The target is a DUF3310 domain-containing protein. The site of interest is a largely helical surface where nonpolar side chains lie among positively charged ones, and the binder is a 64-residue minibinder with three helices. Every complex described here is a computed model, and every outcome is a prediction drawn from such models, not a measurement.

Target sequence: MTQHNDIVNHPAHYTSCKSGIECIEIAELLPFCLGNCYKYLHRAGLKGDKLTDLKKSLWYARRAYLNDEKLPEKARVRILEVATHQDSQKRDILTQLAQKPIGAFYIYLKSYVSKYEHQ

Starting binder sequence: QELTEEEEERREEMEALEEVFEFAKGIVPGLPDVSLEAKRRLFLREVRSDEPISSEEEIRKILQ

Co-folded model of the target and the binder:
């Protein structure tokens, strides 16, 4: 049954996600820098250049740490749910975002992006 | 037993310091454990620069 064939306005992750959770529903729960970090992590590999999106997410992860932003528990639960619907690389990254303190996550992501860029 | 806010903040700091030290051990084989202050210097260098630490020489200098 074709319920919502609105791919132009709703990227595949909206229509393929069993959770029904849109990117904005998580990002709006987050402080500014964490919200942008999540947005670019979710988007990486779906539109545009993946490395560029990973670098943007890394930039915001650093800013989130510097601004002492905290990941609210409601967002953590939702990010973990979204992660279960992703490919293994994105699932691992989003799981780390949900589970690590932001300082530890920043170091993890910086290492990941560096390795990805220089594979 | 629930952690106080101060204990949770300390736990979060420890996770960040261990993460950066594990990264450093990947670059410098056989690096012995070091003081928390030295790990803090590694972490601060990573926060202050967009470039990841990439050389054994830099790590050893920071850890002095």
């Amino acid at each position: 049954m074709t319920q919502h064939n609105d791919i132009v306005n709703h990227p595949a992750h909206y229509t393929s996600c069993k959770s029904g959770i849109e990117c904005i529903e998580i990002a709006e729960l987050l402080p500014f820098c964490l919200g942008n970090c999540y947005k670019y992590l979710h988007r990486a590999g779906l539109k545009g250049d993946k490395l560029t999106d990973l670098k943007k997410s890394l930039w915001y992860a650093r800013r989130a740490y510097l601004n002492d932003e905290k990941l609210p528990e409601k967002a953590r639960v939702r990010i973990l749910e979204v992660a279960t619907h992703q490919d293994s690389q994105k699932r691992d990254i989003l799981t780390q975002l949900a589970q690590k303190p932001i300082g530890a996550f920043y170091i993890y992501l910086k290492s990941y992006v560096s390795k990805y860029e220089h594979q | 037993q629930e952690l106080t806010e101060e204990e949770e903040e300390r736990r979060e700091e420890m996770e960040a310091l261990e993460e950066v030290f594990e990264f450093a051990k990947g670059i410098v084989p056989g690096l012995p454990d070091v003081s928390l202050e030295a790990k803090r210097r590694l972490f601060l260098r990573e926060v202050r620069s967009d470039e990841p630490i990439s050389s054994e020489e830099e790590i050893r200098k920071i850890l002095q």

The binder's first helix lies across target P101, G103, A104 and I107, while its second meets target R62, Y65, Y106 and K110. Each trial makes mutations in the best binder so far, the working design, and is compared with it.

What happens when E18D, E46D and V47A shorten three side chains? Binder E18 has no lasting contact, E46 forms a salt bridge with target K110, and V47 rests against target Y65 and Y106. The combination is predicted to destabilize the complex greatly. No reliable binding arrangement emerges; the shorter residues at 46 and 47 may fall short of their partners, though their effects cannot be separated.

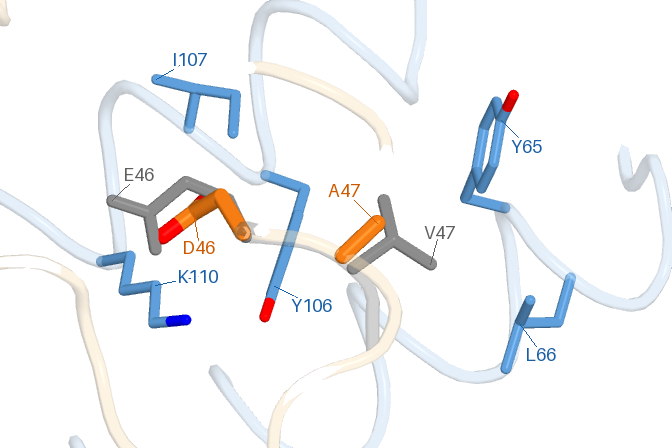
E46D and V47A are overlaid on the earlier pose, with old side chains gray, new ones orange, and target Y65, L66, Y106, I107 and K110 blue. These views use one predicted model apiece and draw its polar contacts as dashes; the discussion ignores those that don't recur across predictions.

How does the binder respond to E19D, E46N and P52N? Its E19 pairs with target K100 and lies against A104, I107 and Y108, while its E46 and P52 both touch target K110. This is a much poorer predicted binder. Its placement is uncertain, but asparagine lacks the charge to pair with K110, one of several possible costs.

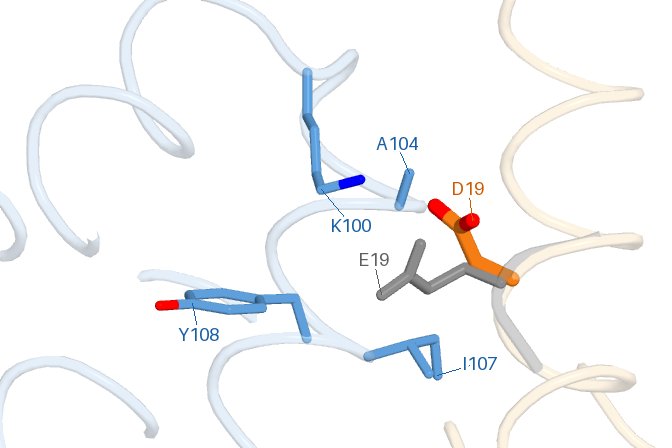
E19D is overlaid on the earlier pose beside target K100, A104, I107 and Y108.

What about E12I, E46S and R48T? Binder E12 and E46 form salt bridges with target K70 and K110, respectively, and binder R48 only grazes target R62. Predicted binding is far poorer, with no dependable pose. Removing two acidic partners for the target's lysines is a plausible cause.

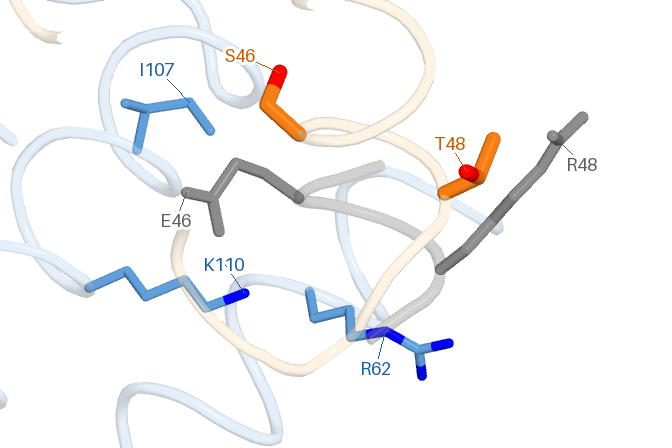
E46S and R48T are overlaid on the earlier pose near target R62, I107 and K110.

Does E58L, in the third helix, make a difference? Binder E58 has no regular contact with the target. The mutation is predicted to destabilize the complex severely, leaving its arrangement unresolved. The interface contacts do not explain this result.

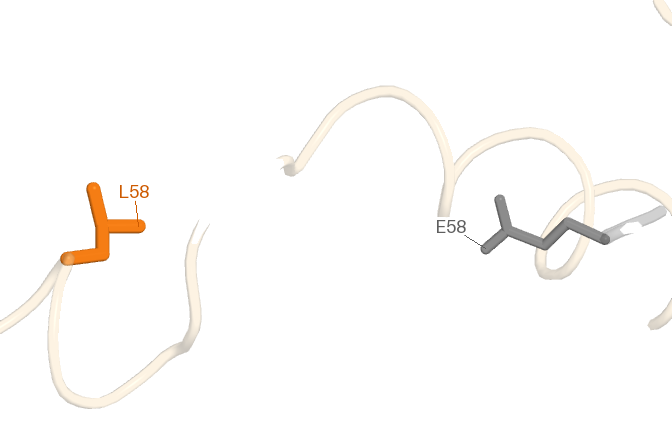
E58L is overlaid on the earlier pose, with no target residue close enough to draw.

What comes of G26A, D50E and E51D? Binder G26, in the first helix, makes no steady contact. In the loop after the second helix, D50 brushes target R62 and K110, and binder E51 brushes that same lysine. The set is predicted to stabilize the complex and becomes the working design. Binder E50 now lies against target W59 and R62, hydrogen bonding to the first and forming a salt bridge with the second, while binder D51 gains a backbone hydrogen bond with target K110. Glutamate's extra carbon probably supplies useful reach, and A26, still without a partner, may firm up its helix. No single mutation can take the credit.

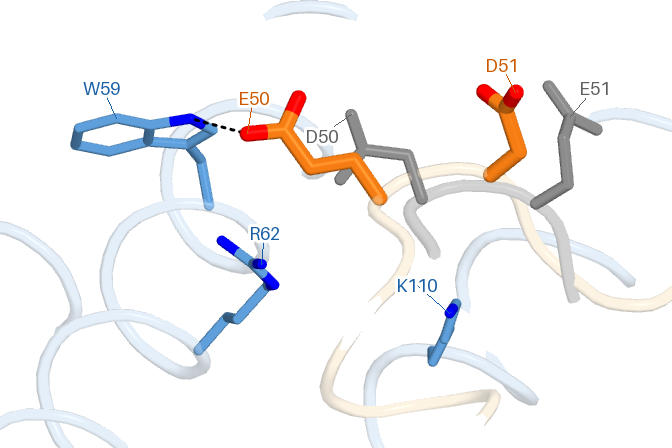
D50E and E51D are shown with target W59, R62 and K110.

How does an aromatic ring fare in E19F? Binder E19 pairs with target K100 and covers A104, I107 and Y108. The variant is a far poorer predicted binder and cannot be placed with confidence. Although these neighbours offer nonpolar surface, the ring may be too bulky for the space.

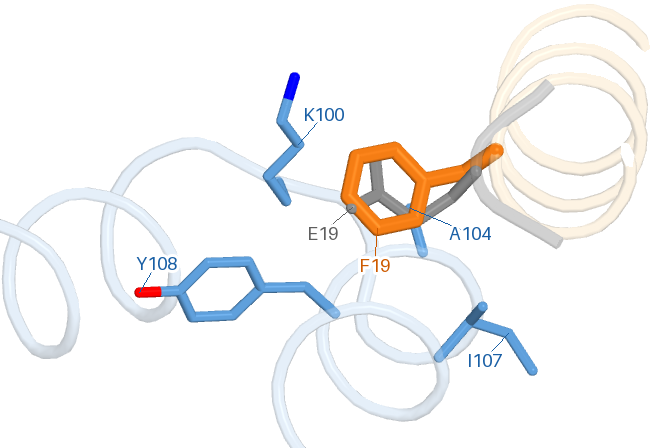
E19F is shown with target K100, A104, I107 and Y108.

What if A16E, A38I and E46D come together? Binder A16 sits against target G103 and A104, binder A38 has no steady partner, and E46 pairs with target K110. They are predicted to destabilize the complex strongly, and no clear pose results. Glutamate may crowd the close approach at 16, and aspartate may lack reach at 46.

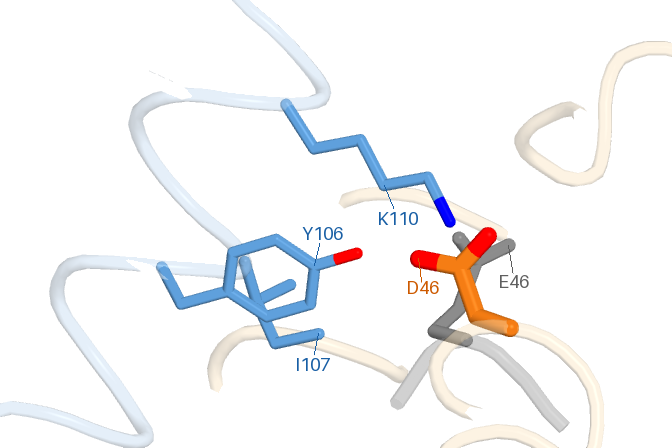
E46D is overlaid on the earlier pose beside target Y106, I107 and K110.

What does E19D do alone? It keeps the charge of the glutamate that reaches across target A104, I107 and Y108 and pairs with K100. The result is a much poorer predicted binder, with no trustworthy placement. Aspartate is a weaker helix former and holds its charge near the backbone, where it may sit badly against nonpolar target residues.

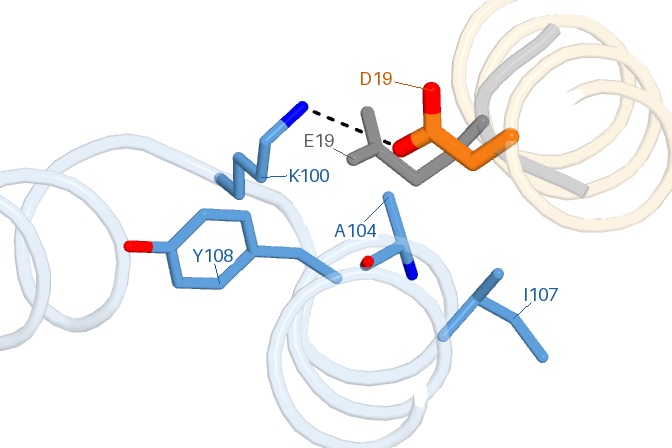
E19D is shown with target K100, A104, I107 and Y108.

And D51S, in the loop? Binder D51 shares a backbone hydrogen bond with target K110. Serine is predicted to destabilize the complex greatly, and the pose becomes uncertain. A backbone bond could in principle survive the swap, so aspartate may contribute by shaping the loop or by placing negative charge near the lysine.

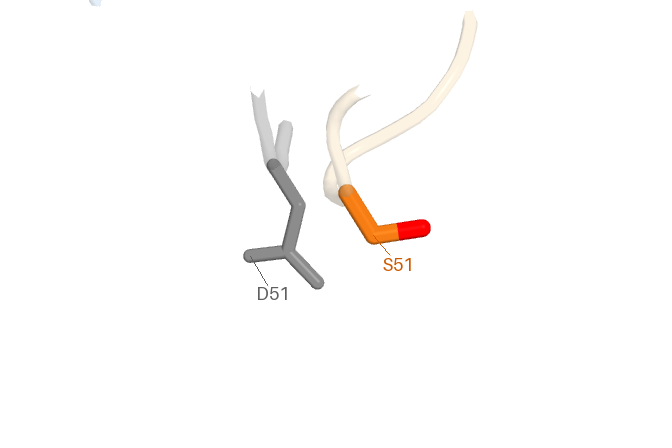
D51S is shown with no target residue close enough to draw.

What is the effect of E46S by itself? Binder E46 has backbone hydrogen bonds with target Y106 and K110, leans on I107 and K110, and forms a salt bridge with that lysine. This is a poorer predicted binder, though the drop is less severe than the earlier ones. Serine keeps the backbone bonds but loses the packing and the salt bridge, suggesting that the long acidic side chain adds a grip of its own.

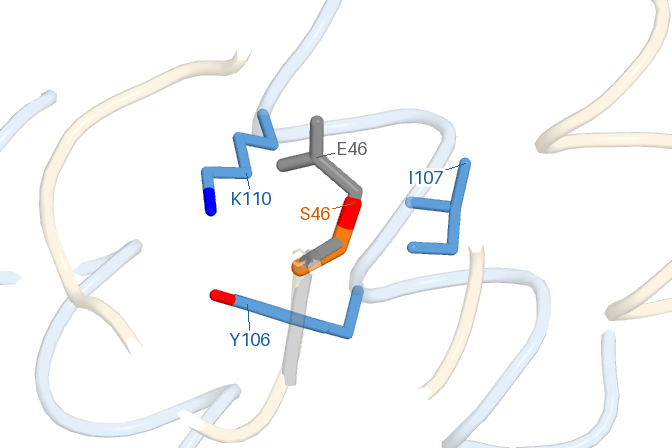
E46S is shown with target Y106, I107 and K110.

Where do E12I, V47G and E50D lead? Binder E12 pairs with target K70, V47 nestles against target Y65, L66 and Y106, and E50 engages target W59 and R62. Predicted binding is far poorer, and no convincing pose is found. Losing a charge, a nonpolar side chain and some reach in the loop could weaken three parts of the interface at once.

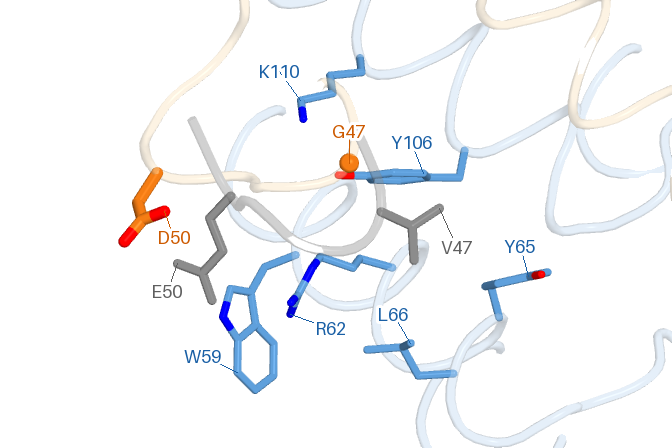
V47G and E50D are overlaid on the earlier pose with target W59, R62, Y65, L66, Y106 and K110.

How do A16P, E19A and D33N play out? Binder A16 touches target G103 and A104, E19 pairs with target K100, and binder D33 lies in a loop without a steady partner. Together they are predicted to destabilize the complex severely, leaving no reliable pose. Proline is a reasonable suspect because it interrupts a helix's backbone hydrogen bonding, but this trial does not isolate it.

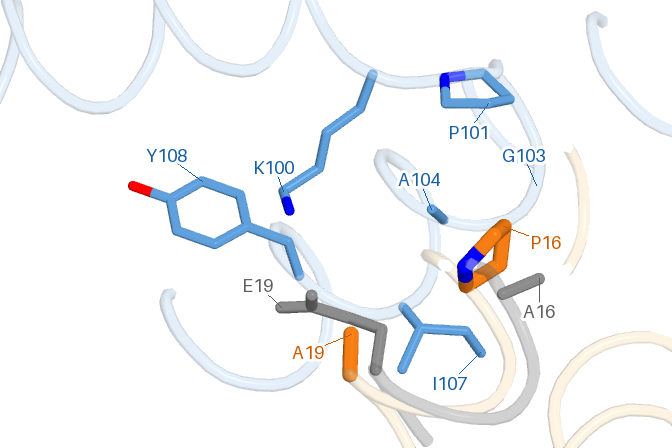
E19A and A16P are overlaid on the earlier pose near target K100, G103, A104 and I107.

What follows from R11N, F43L and R48P? Binder F43 lies against target Y65, G103 and I107, while binder R11 and R48 only skim target P101 and R62, respectively. The variant is a much poorer predicted binder whose position is unresolved. Leucine may not fill the ring's space, and proline may distort the end of the second helix.

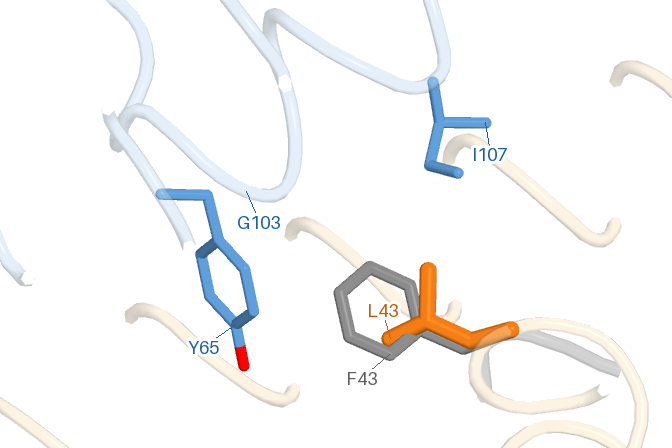
F43L is overlaid on the earlier pose among target Y65, G103 and I107.

What should we expect of E12I, E15K and R48W? Binder E12 pairs with target K70, both glutamates touch target P101, and binder R48 is in slight contact with target R62. The set is predicted to destabilize the complex greatly. There is no dependable pose to inspect, but a less negative first helix may be a worse match for the nearby target lysines.

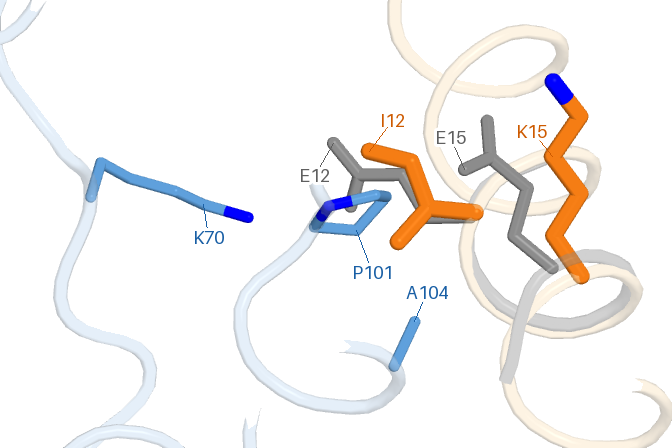
E12I and E15K are overlaid on the earlier pose with target K70, P101 and A104.

What happens when E12Q exchanges an acid for an amide of similar size? Binder E12 rests on target P101 and forms a salt bridge with K70. This is a far poorer predicted binder. Glutamine still touches P101, but the salt bridge is gone, which points to the negative charge as the important feature here.

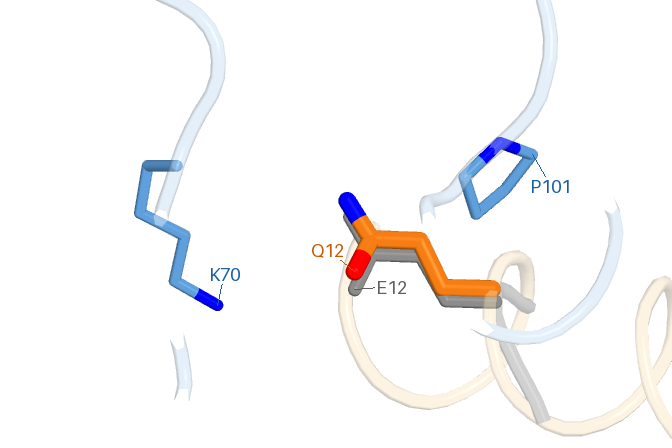
E12Q is shown with target K70 and P101.

How does E19A fare on its own? Binder E19 has its salt bridge with target K100 and its contacts with A104, I107 and Y108. The variant is a better predicted binder and becomes the working design. Alanine keeps touching A104 and I107 while giving up K100 and Y108, and elsewhere binder V47 loses contact with target L66. The salt bridge is evidently dispensable in the model. A small, helix-favoring residue seems to suit this spot better than a bulky ring or an acid, and the earlier loss with E19A probably involved A16P or D33N.

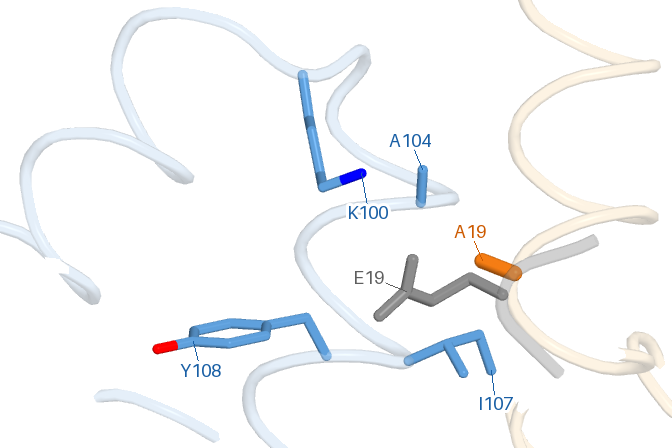
E19A is shown with target K100, A104, I107 and Y108.

What does reversing a charge with E50R do? Binder E50 lies against target W59 and R62 and hydrogen bonds to W59. Arginine is predicted to destabilize the complex strongly. It finds no steady partner, perhaps because R62 repels it, and the interface shifts. Binder A16 leaves target G103, and E46 loses its backbone bonds with target Y106 and K110. New contacts, from binder F23 to target I107 and from binder E46 and I53 to target K110, apparently do not compensate.

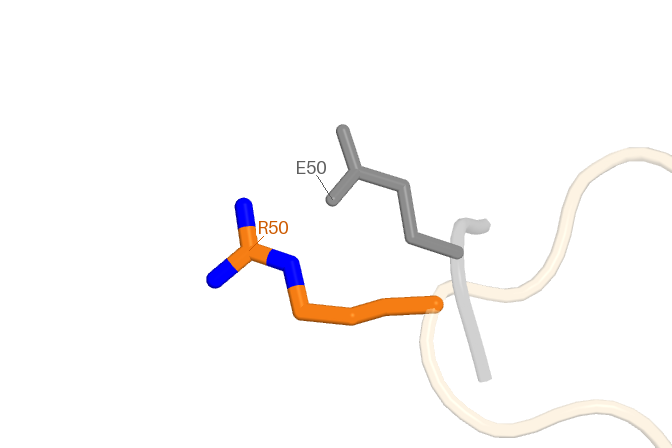
E50R is shown with the old binder overlaid on the new pose and no target residue close enough to draw.

Does K39A, in the second helix, change anything? Binder K39 has no persistent contact with the target. The mutation gives a poorer predicted binder. Alanine makes no steady contact either, so the interface offers no explanation.

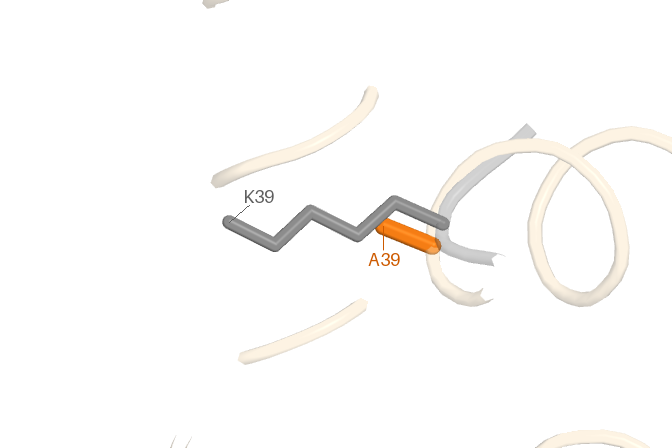
K39A is shown with no target residue close enough to draw.

What do E8R, A26E and E50D add up to? Binder E8 and A26 lack steady partners, while E50 engages target W59 and R62. The combination is predicted to destabilize the complex greatly. Binder E26 gains a salt bridge with target K115, but R8 brings positive charge close to target K70, and D50 only grazes target R62 and K110. Repulsion and lost reach probably outweigh the new pairing.

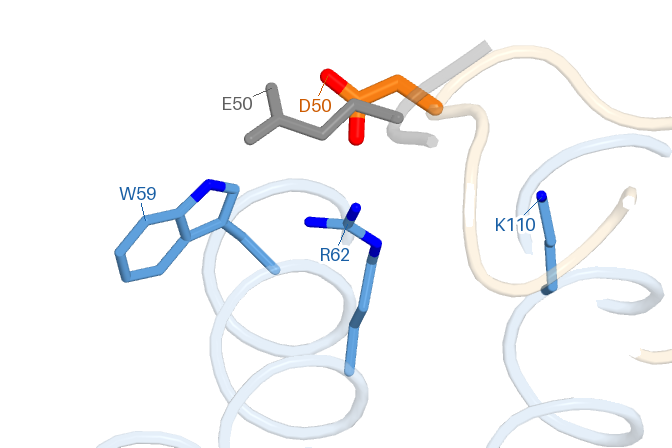
E50D is shown with target W59, R62 and K110.

The best design overall carries E19A, G26A, D50E and E51D. It is a far better predicted binder than the starting design, and its interface is modelled with confidence.

Final binder sequence: QELTEEEEERREEMEALEAVFEFAKAIVPGLPDVSLEAKRRLFLREVRSEDPISSEEEIRKILQ

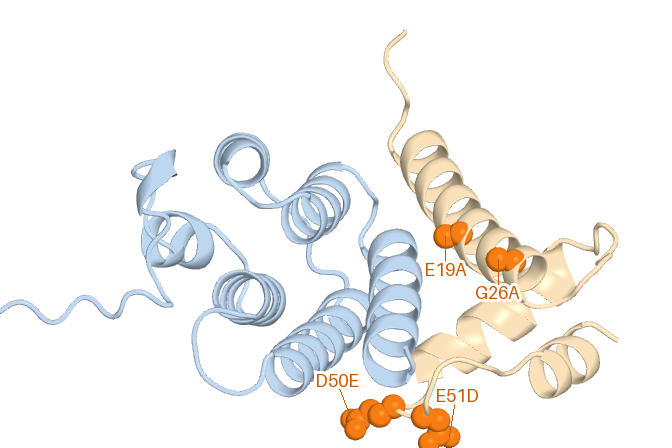
The whole final complex is shown with the target pale blue, the binder pale orange, and side chains that differ from the start as orange spheres.

The predictions favor a closely fitting nonpolar centre bordered by acidic side chains. In the centre, binder A16, A19 and V20 cover target G103, A104 and I107, and binder F43 and V47 extend the contact to target Y65 and Y106. The case for alanine at 19 rests on single mutations. The case for a small residue at 16, an aromatic at 43 and a nonpolar residue at 47 is more tentative, since these change only alongside other positions.

Around that centre, the predictions favor glutamate at binder 12 for target K70, at binder 46 for target K110, and at binder 50 for target W59 and R62, with aspartate beside it at 51. They also favor keeping binder K39 and E58, for reasons the contacts do not reveal. They count against phenylalanine or aspartate at 19, loss of the negative charge at 12, 46 or 51, and a positive charge at 50. Less certainly, they count against shortening the acids at 46 and 50 or putting proline into the helices that face the target.